# A nanobody against a DjlA-type domain, one mutation at a time

Our target is a co-chaperone DjlA N-terminal domain-containing protein from Bradymonadaceae, with this sequence: MFTYHLSYEEKEALLKLVGFLAQSDQDVSPEERKFVLDLAHDLNVSSEGAFDDLDGQNLESLCDAFQRDSAKRVAIVELVDLALADHEYFAEEKAAVRDVAEVMGISDDEVAKIEDWVARGQKWHEEGHRLLGLVGDQKVDV

And here is the nanobody we start from: QVQLQESGGGLVQPGGSLRLSCAASGTDLGLLPMGWYRQAPGKERELVASIGRSGRQEYAESVEGRFTISRDNVKNTLYLQMNSLKPEDTAMYYCRDRTTNSWGQGTQVTVSS

Modelled complex:
């Protein structure tokens, strides 16, 4: 959404952060691995080492790459956007966003505003697709 | 290195209660985002409850209103109070330091009539 405001190093850090959060249930599934590799392509950054040293990763060190206040907020927006992509925002994803925000010094109130904004934006985009007849599932036609 | 040890599991009838404990060494739990996870046989491990540094809590929808996460910074211990237990709550329960991939060994909870 706003990743063009991130440096190359911040984009690489975002990719590693997403990979770390994706493994919260122990292992990275084939679907999660594909998702991270697709994100690397979209960010135009190397996927090399994205899954390296998963057991040794530390949330604080991954977040250290984001020093500018705007970069931190862009990272939170992107994490929320990714977490809401399947229209479900489970406790795991909510907790992950909050863990990152706490490390970055982003308040719960600000995270809640970002969550609301992203969710409304996704609904607005879906409504737009419906008005244009572009819904992902076209089976509603008889 | 954080070391985590779960305890308090056991066999309980439906509708019963248990309190799980997670004792930590090598760190101060009050400074960490912590979580309780569970894994039933043949299923993926799932988050049950989390508590952030600020004390903000998140719960899986399946346990909300029945389970309560807390910590005692004096004892350096994380707790999971589990009330109104159901057979589907049967699992191995793990505590975790969410800033790393540090896990406890787990404690078995079995809910059976």
């Amino acid at each position: 959404m706003f990743t063009y405001h991130l440096s190359y190093e911040e984009k690489e850090a975002l990719l590693k952060l997403v990979g770390f959060l994706a493994q919260s249930d122990q292992d990275v599934s084939p679907e999660e691995r594909k998702f991270v590799l697709d994100l690397a392509h979209d960010l135009n950054v190397s996927s090399e080492g994205a899954f390296d040293d998963l057991d040794g990763q530390n949330l604080e060190s991954l977040c250290d790459a984001f020093q500018r206040d705007s970069a931190k907020r862009v990272a939170i927006v992107e994490l929320v956007d990714l977490a809401l992509a399947d229209h479900e925002y489970f406790a795991e994803e909510k907790a992950a966003v909050r863990d990152v925000a706490e490390v970055m010094g982003i308040s719960d109130d600000e995270v809640a505003k970002i969550e609301d904004w992203v969710a409304r934006g996704q609904k607005w985009h879906e409504e737009g697709h419906r008005l244009l007849g572009l819904v992902g599932d076209q089976k509603v036609d008889v | 290195q954080v070391q985590l040890q779960e305890s308090g599991g056991g066999l309980v009838q439906p509708g019963g209660s248990l309190r799980l404990s997670c004792a930590a060494s090598g760190t101060d739990l009050g400074l960490l985002p912590m979580g309780w996870y569970r894994q039933a046989p043949g299923k993926e491990r799932e988050l049950v409850a989390s508590i952030g540094r600020s004390g903000r809590q998140e719960y899986a929808e399946s346990v909300e209103g029945r389970f309560t996460i807390s910590r005692d910074n004096v004892k350096n211990t994380l707790y999971l109070q589990m009330n109104s237990l159901k057979p589907e709550d049967t699992a191995m329960y793990y505590c975790r330091d969410r800033t790393t991939n540090s896990w406890g060994q787990g404690t078995q909870v079995t809910v059976s009539s």

The site centres on a helical stretch of the target from Ala91 to Val103, where alanines alternate with charged residues such as Glu92, Asp99 and Glu102. Asp108 lies at one edge, and the site also takes in Phe20, Gln23, Ser24 and the segment from Asn58 to Glu60. All three of the nanobody's CDR loops reach this surface, as do framework residues Tyr37 and Leu47.

Everything you will hear about structures and binding comes from calculation, and none of it has been checked at the bench. We number each chain sequentially, without an antibody numbering scheme. Mutations are always in the nanobody, and each new design is compared with the best so far, which we call the working design.

## Glu58→Ile

We begin in CDR2, where Glu58 rests against the target's Lys94 and Ala95, and we replace it with isoleucine.

Predicted binding is stronger, so this becomes the working design. Ile58 keeps both neighbours and adds the target's Ala91 and Arg98, while the nanobody's Arg56 now reaches target Asp108. Alanines and the hydrocarbon stems of lysine and arginine make a fairly greasy patch, which probably suits a compact hydrophobic side chain better than a carboxylate.

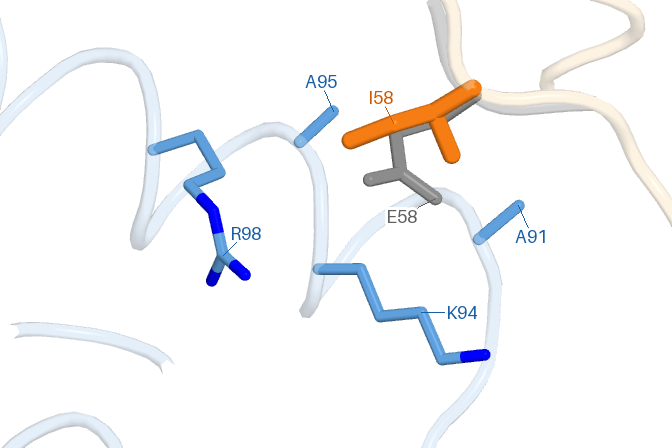
Glu58→Ile beside target Ala91, Lys94, Ala95 and Arg98, with the old side chain in gray, the new one in orange and the target's residues in blue. Here and below, any dashes link polar atoms that lie close in one sampled model; only those that persist from model to model count as bonds in the text.

## Arg98→Ser

Now to CDR3. The nanobody's own Arg98 forms salt bridges with target Glu92 and Asp99 and lies against Ala95. We shorten it to serine.

The calculation strongly disfavors this design. Serine manages a hydrogen bond to Asp99, but the salt bridges and the packing are gone, as is the bond from nanobody Tyr37 to Glu92. It seems to lack both the reach and the charge to link these acids.

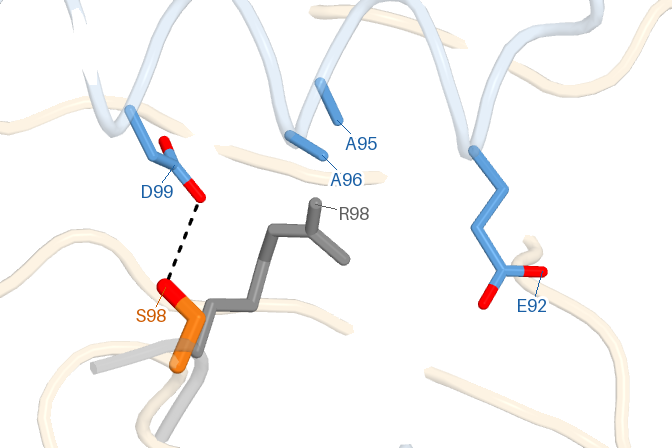
Arg98→Ser with target Glu92, Ala95, Ala96 and Asp99.

## Arg98→Tyr

Take the same arginine, spanning the target's Glu92 and Asp99, and try tyrosine.

This design scores far below the working design. The model cannot place it reliably on the target, so we have no new contacts to read. Presumably a larger polar residue still cannot stand in for the positive charge.

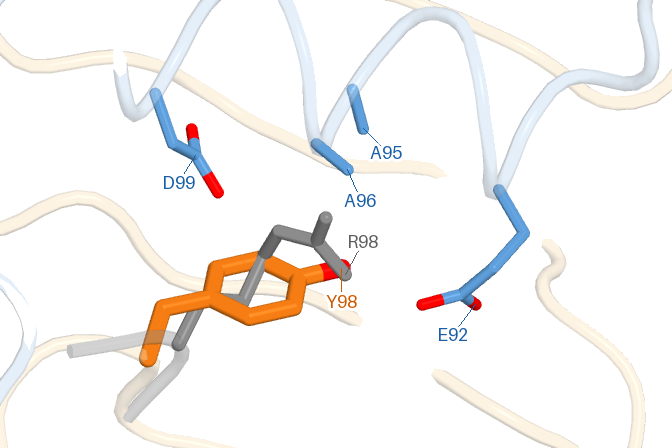
Arg98→Tyr, overlaid on the working design's pose, with target Glu92, Ala95, Ala96 and Asp99.

## Thr99→Leu

Next door, Thr99 lies against the target's Leu59, and the two share a backbone-to-backbone hydrogen bond. We make it leucine.

The design is predicted to bind more tightly, and we carry Leu99 forward along with Ile58. The backbone bond survives, and the side chain covers both Leu59 and Glu60. Elsewhere in CDR3, Arg96 gains a hydrogen bond to the backbone of target Gln23, and Asn101 settles against target Phe20, bonding to its backbone. A better hydrophobic fit against Leu59 may help seat the whole loop.

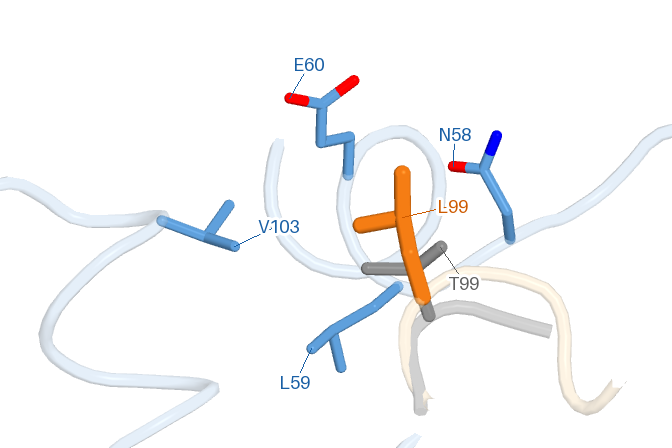
Thr99→Leu with target Asn58, Leu59, Glu60 and Val103.

## Ile58→Tyr

Back in CDR2, Ile58 nestles among the target's Ala91, Lys94, Ala95 and Arg98. What happens with tyrosine?

By the model, it is much less likely to bind. Tyr58 touches only Lys94. The patch apparently cares about shape as well as greasiness, and a long, flat ring fits poorly where a short, branched chain sits comfortably.

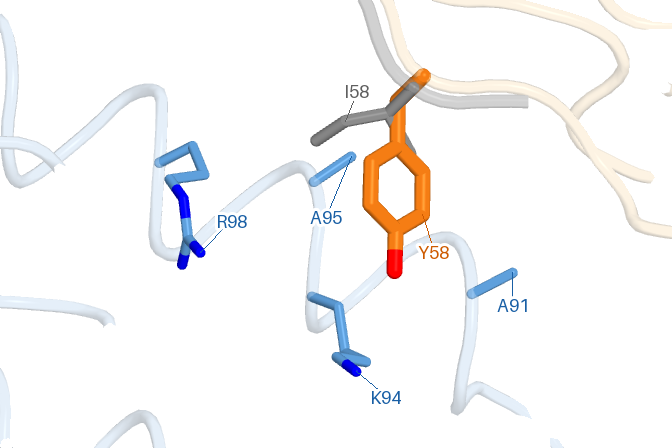
Ile58→Tyr with target Ala91, Lys94, Ala95 and Arg98.

## Ser54→Phe

Ser54, also in CDR2, hydrogen-bonds to target Glu102 through both its backbone and its side chain. We substitute phenylalanine.

Predicted binding is far weaker, and no dependable pose emerges. Phenylalanine has no hydroxyl to offer the glutamate, and its bulk may also push the backbone out of bonding range.

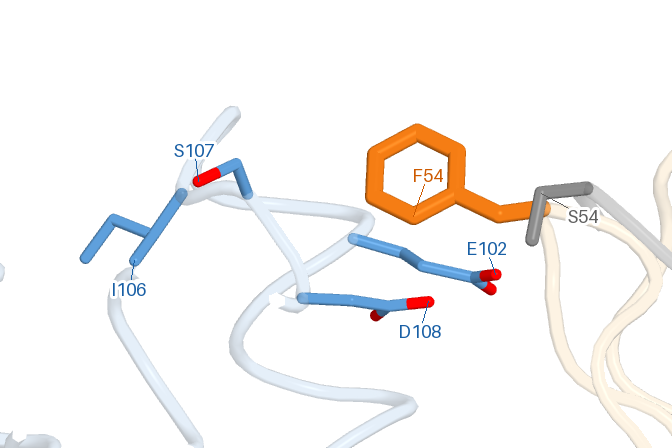
Ser54→Phe, overlaid on the working design's pose, with target Glu102, Ile106, Ser107 and Asp108.

## Leu99→Arg

Leu99 covers the target's Leu59 and Glu60 and holds the backbone bond to Leu59. Here it becomes arginine.

The calculation disfavors the mutation. Arg99 keeps the backbone bond, lies along target Asn58 and Glu60, and even forms a salt bridge with Glu60. But it no longer packs against Leu59, and that hydrophobic contact appears to be worth more than the new charge pair.

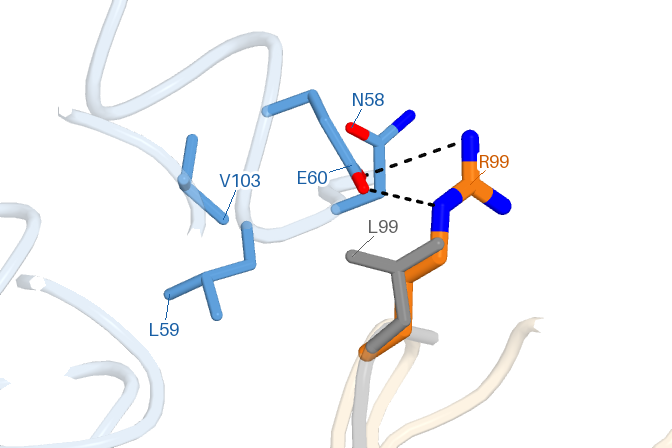
Leu99→Arg with target Asn58, Leu59, Glu60 and Val103.

## Arg98→Trp

We return to the nanobody's Arg98, which crosses target Ala95 and pairs with Glu92 and Asp99, and put in tryptophan.

It scores far below the working design, with no trustworthy placement on the target. Small, aromatic and very large neutral residues have now all fared badly here, which points to arginine's charge and flexible reach as the features that matter.

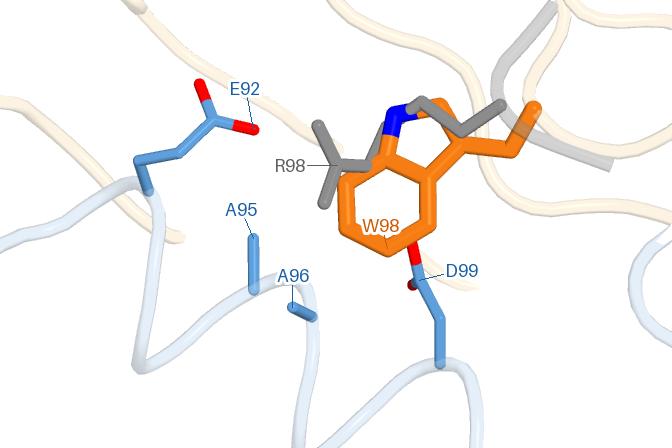
Arg98→Trp, overlaid on the working design's pose, with target Glu92, Ala95, Ala96 and Asp99.

## Thr100→Asn

Thr100, in CDR3, only grazes the target's Phe20 and Asn58. We change it to asparagine.

Predicted binding is about the same, so we keep threonine. Asn100 gains a hydrogen bond to target Asn58. However, nanobody Arg53 loses its salt bridge to Glu60, and Arg96 and Asn101 lose their bonds to the backbone of Gln23 and Phe20. The gain and the losses may roughly cancel.

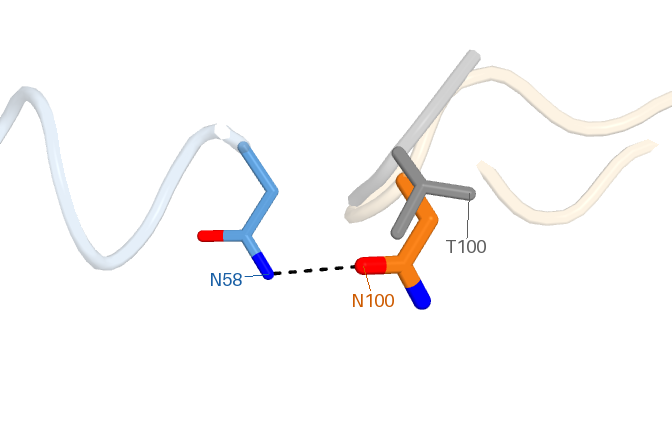
Thr100→Asn with target Asn58.

## Leu29→Ile

Over in CDR1, Leu29 has no lasting contact with the target. We swap it for its isomer, isoleucine.

The two designs score about level, and Leu29 stays. Ile29 does not engage the target either, so this conservative mutation probably leaves the interface undisturbed.

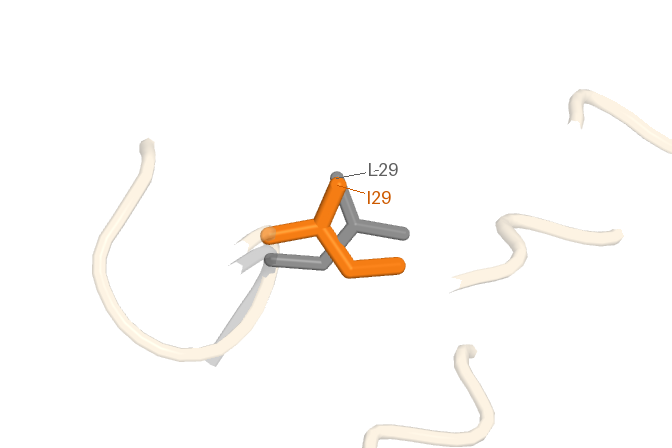
Leu29→Ile, with no target residue near enough to be drawn.

## Thr100→Val

Again we take Thr100, in light contact with target Phe20 and Asn58, and this time choose valine, which puts a methyl in place of the hydroxyl.

The calculation has no real preference, and the working design stands. Val100 merely brushes the target's Phe20, Gln57 and Asn58, suggesting that the hydroxyl contributes little.

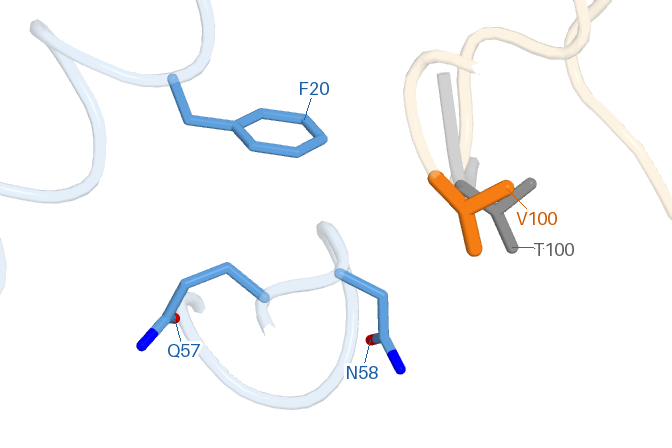
Thr100→Val with target Phe20, Gln57 and Asn58.

## Arg56→Tyr

Arg56, in CDR2, has mixed company. It lies against the target's Arg98, a like charge, and against Asp108, and it forms salt bridges with Glu102 and Asp108. We try tyrosine.

This design is predicted to bind more weakly. Tyr56 still packs against target Arg98 and Asp108, but the salt bridges disappear, along with the bond from nanobody Arg96 to Gln23. Attraction to the acids seems to outweigh the repulsion we have removed.

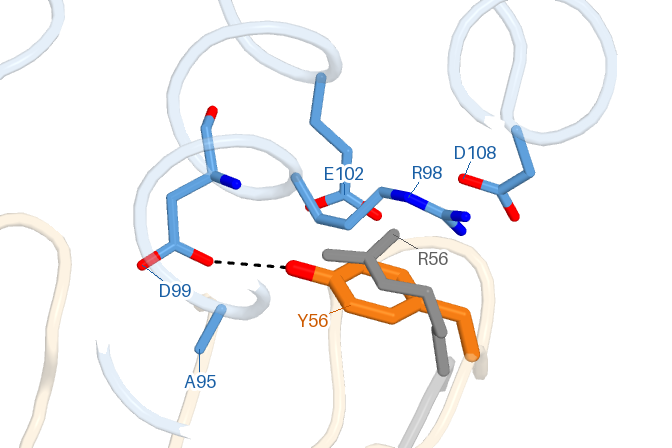
Arg56→Tyr with target Ala95, Arg98, Asp99, Glu102 and Asp108.

## Arg96→Gly

In CDR3, Arg96 pairs with target Glu92 and hydrogen-bonds to the backbone of Gln23. Glycine removes that side chain entirely.

The model finds this design much less likely to bind and settles on no convincing pose. We have probably cut a tether to separate parts of the target, though glycine may also loosen the loop itself.

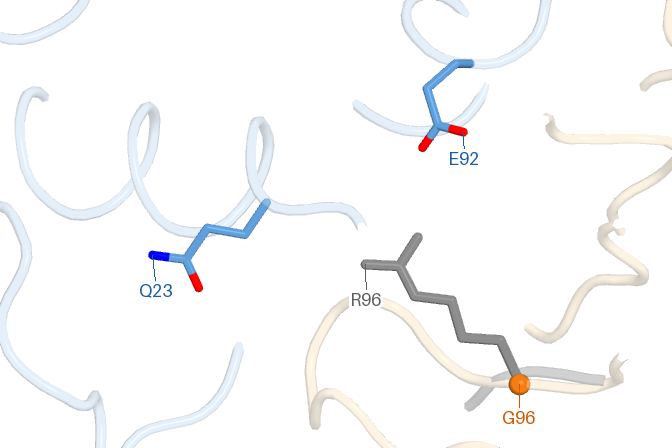
Arg96→Gly, overlaid on the working design's pose, with target Gln23 and Glu92.

## Ser54→Tyr

We revisit Ser54, whose backbone and hydroxyl both bond to target Glu102, now with tyrosine.

Predicted binding is weaker, though the drop is smaller than with phenylalanine. Tyr54 leans on Glu102 without serine's hydrogen bonds. Tyrosine has a hydroxyl too, but it presumably sits too far from the backbone to do the same job.

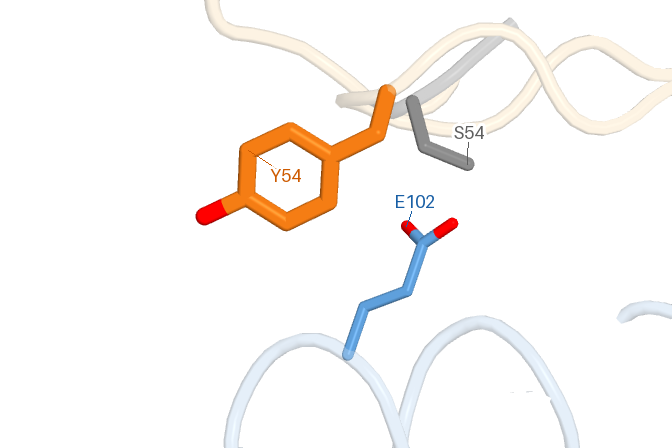
Ser54→Tyr with target Glu102.

## Thr100→Ile

Thr100, skimming the target's Phe20 and Asn58, now becomes isoleucine.

Predicted binding is essentially unchanged, so threonine remains. Like valine, Ile100 makes only glancing contact with target Phe20, Gln57 and Asn58. The position looks too peripheral for extra hydrophobic surface to count.

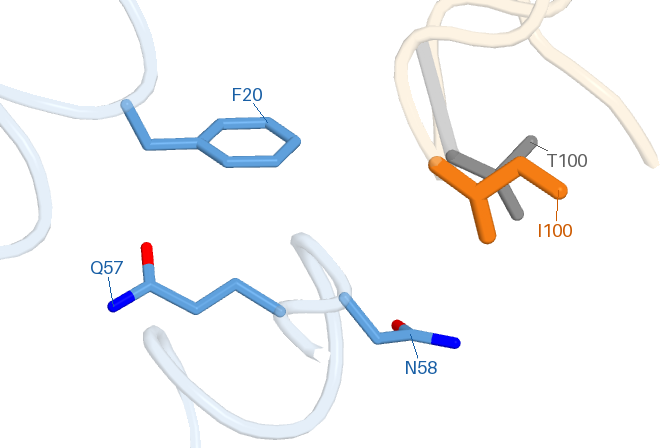
Thr100→Ile with target Phe20, Gln57 and Asn58.

## What this target wants

The best design overall carries Glu58→Ile and Thr99→Leu. It scores above the starting nanobody, and the model has moderate confidence in its interface.

Here is its sequence: QVQLQESGGGLVQPGGSLRLSCAASGTDLGLLPMGWYRQAPGKERELVASIGRSGRQIYAESVEGRFTISRDNVKNTLYLQMNSLKPEDTAMYYCRDRLTNSWGQGTQVTVSS

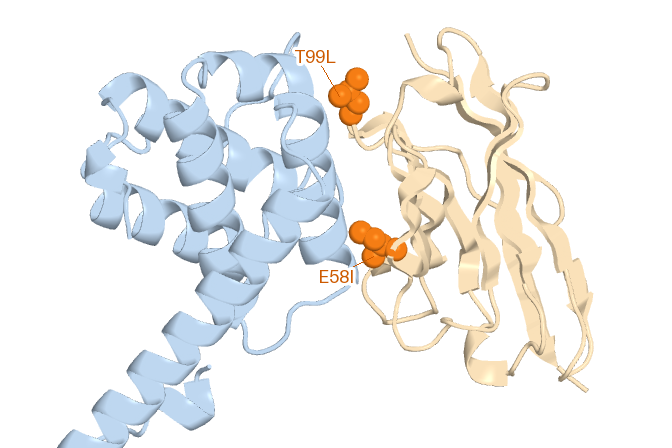
The whole final complex, with the target in pale blue, the nanobody in pale orange and the mutated side chains, Ile58 and Leu99, as orange spheres.

So what should you take away? The predictions favor arginines facing the target's acids: nanobody Arg98 across Glu92 and Asp99, Arg96 between Glu92 and Gln23, and Arg56 beside Glu102 and Asp108. At nanobody position 54, they favor a small hydrogen-bonding residue, serine, next to Glu102.

Alongside these polar anchors, they favor medium-sized aliphatic side chains: isoleucine at nanobody position 58, over the target's Ala91 and Ala95, and leucine at 99, against its Leu59. Positions 29 and 100 are indifferent to the mutations tried. The predictions argue against neutralizing those arginines, putting aromatic rings at 54, 56, 58 or 98, and giving up the packing on target Leu59 for a salt bridge.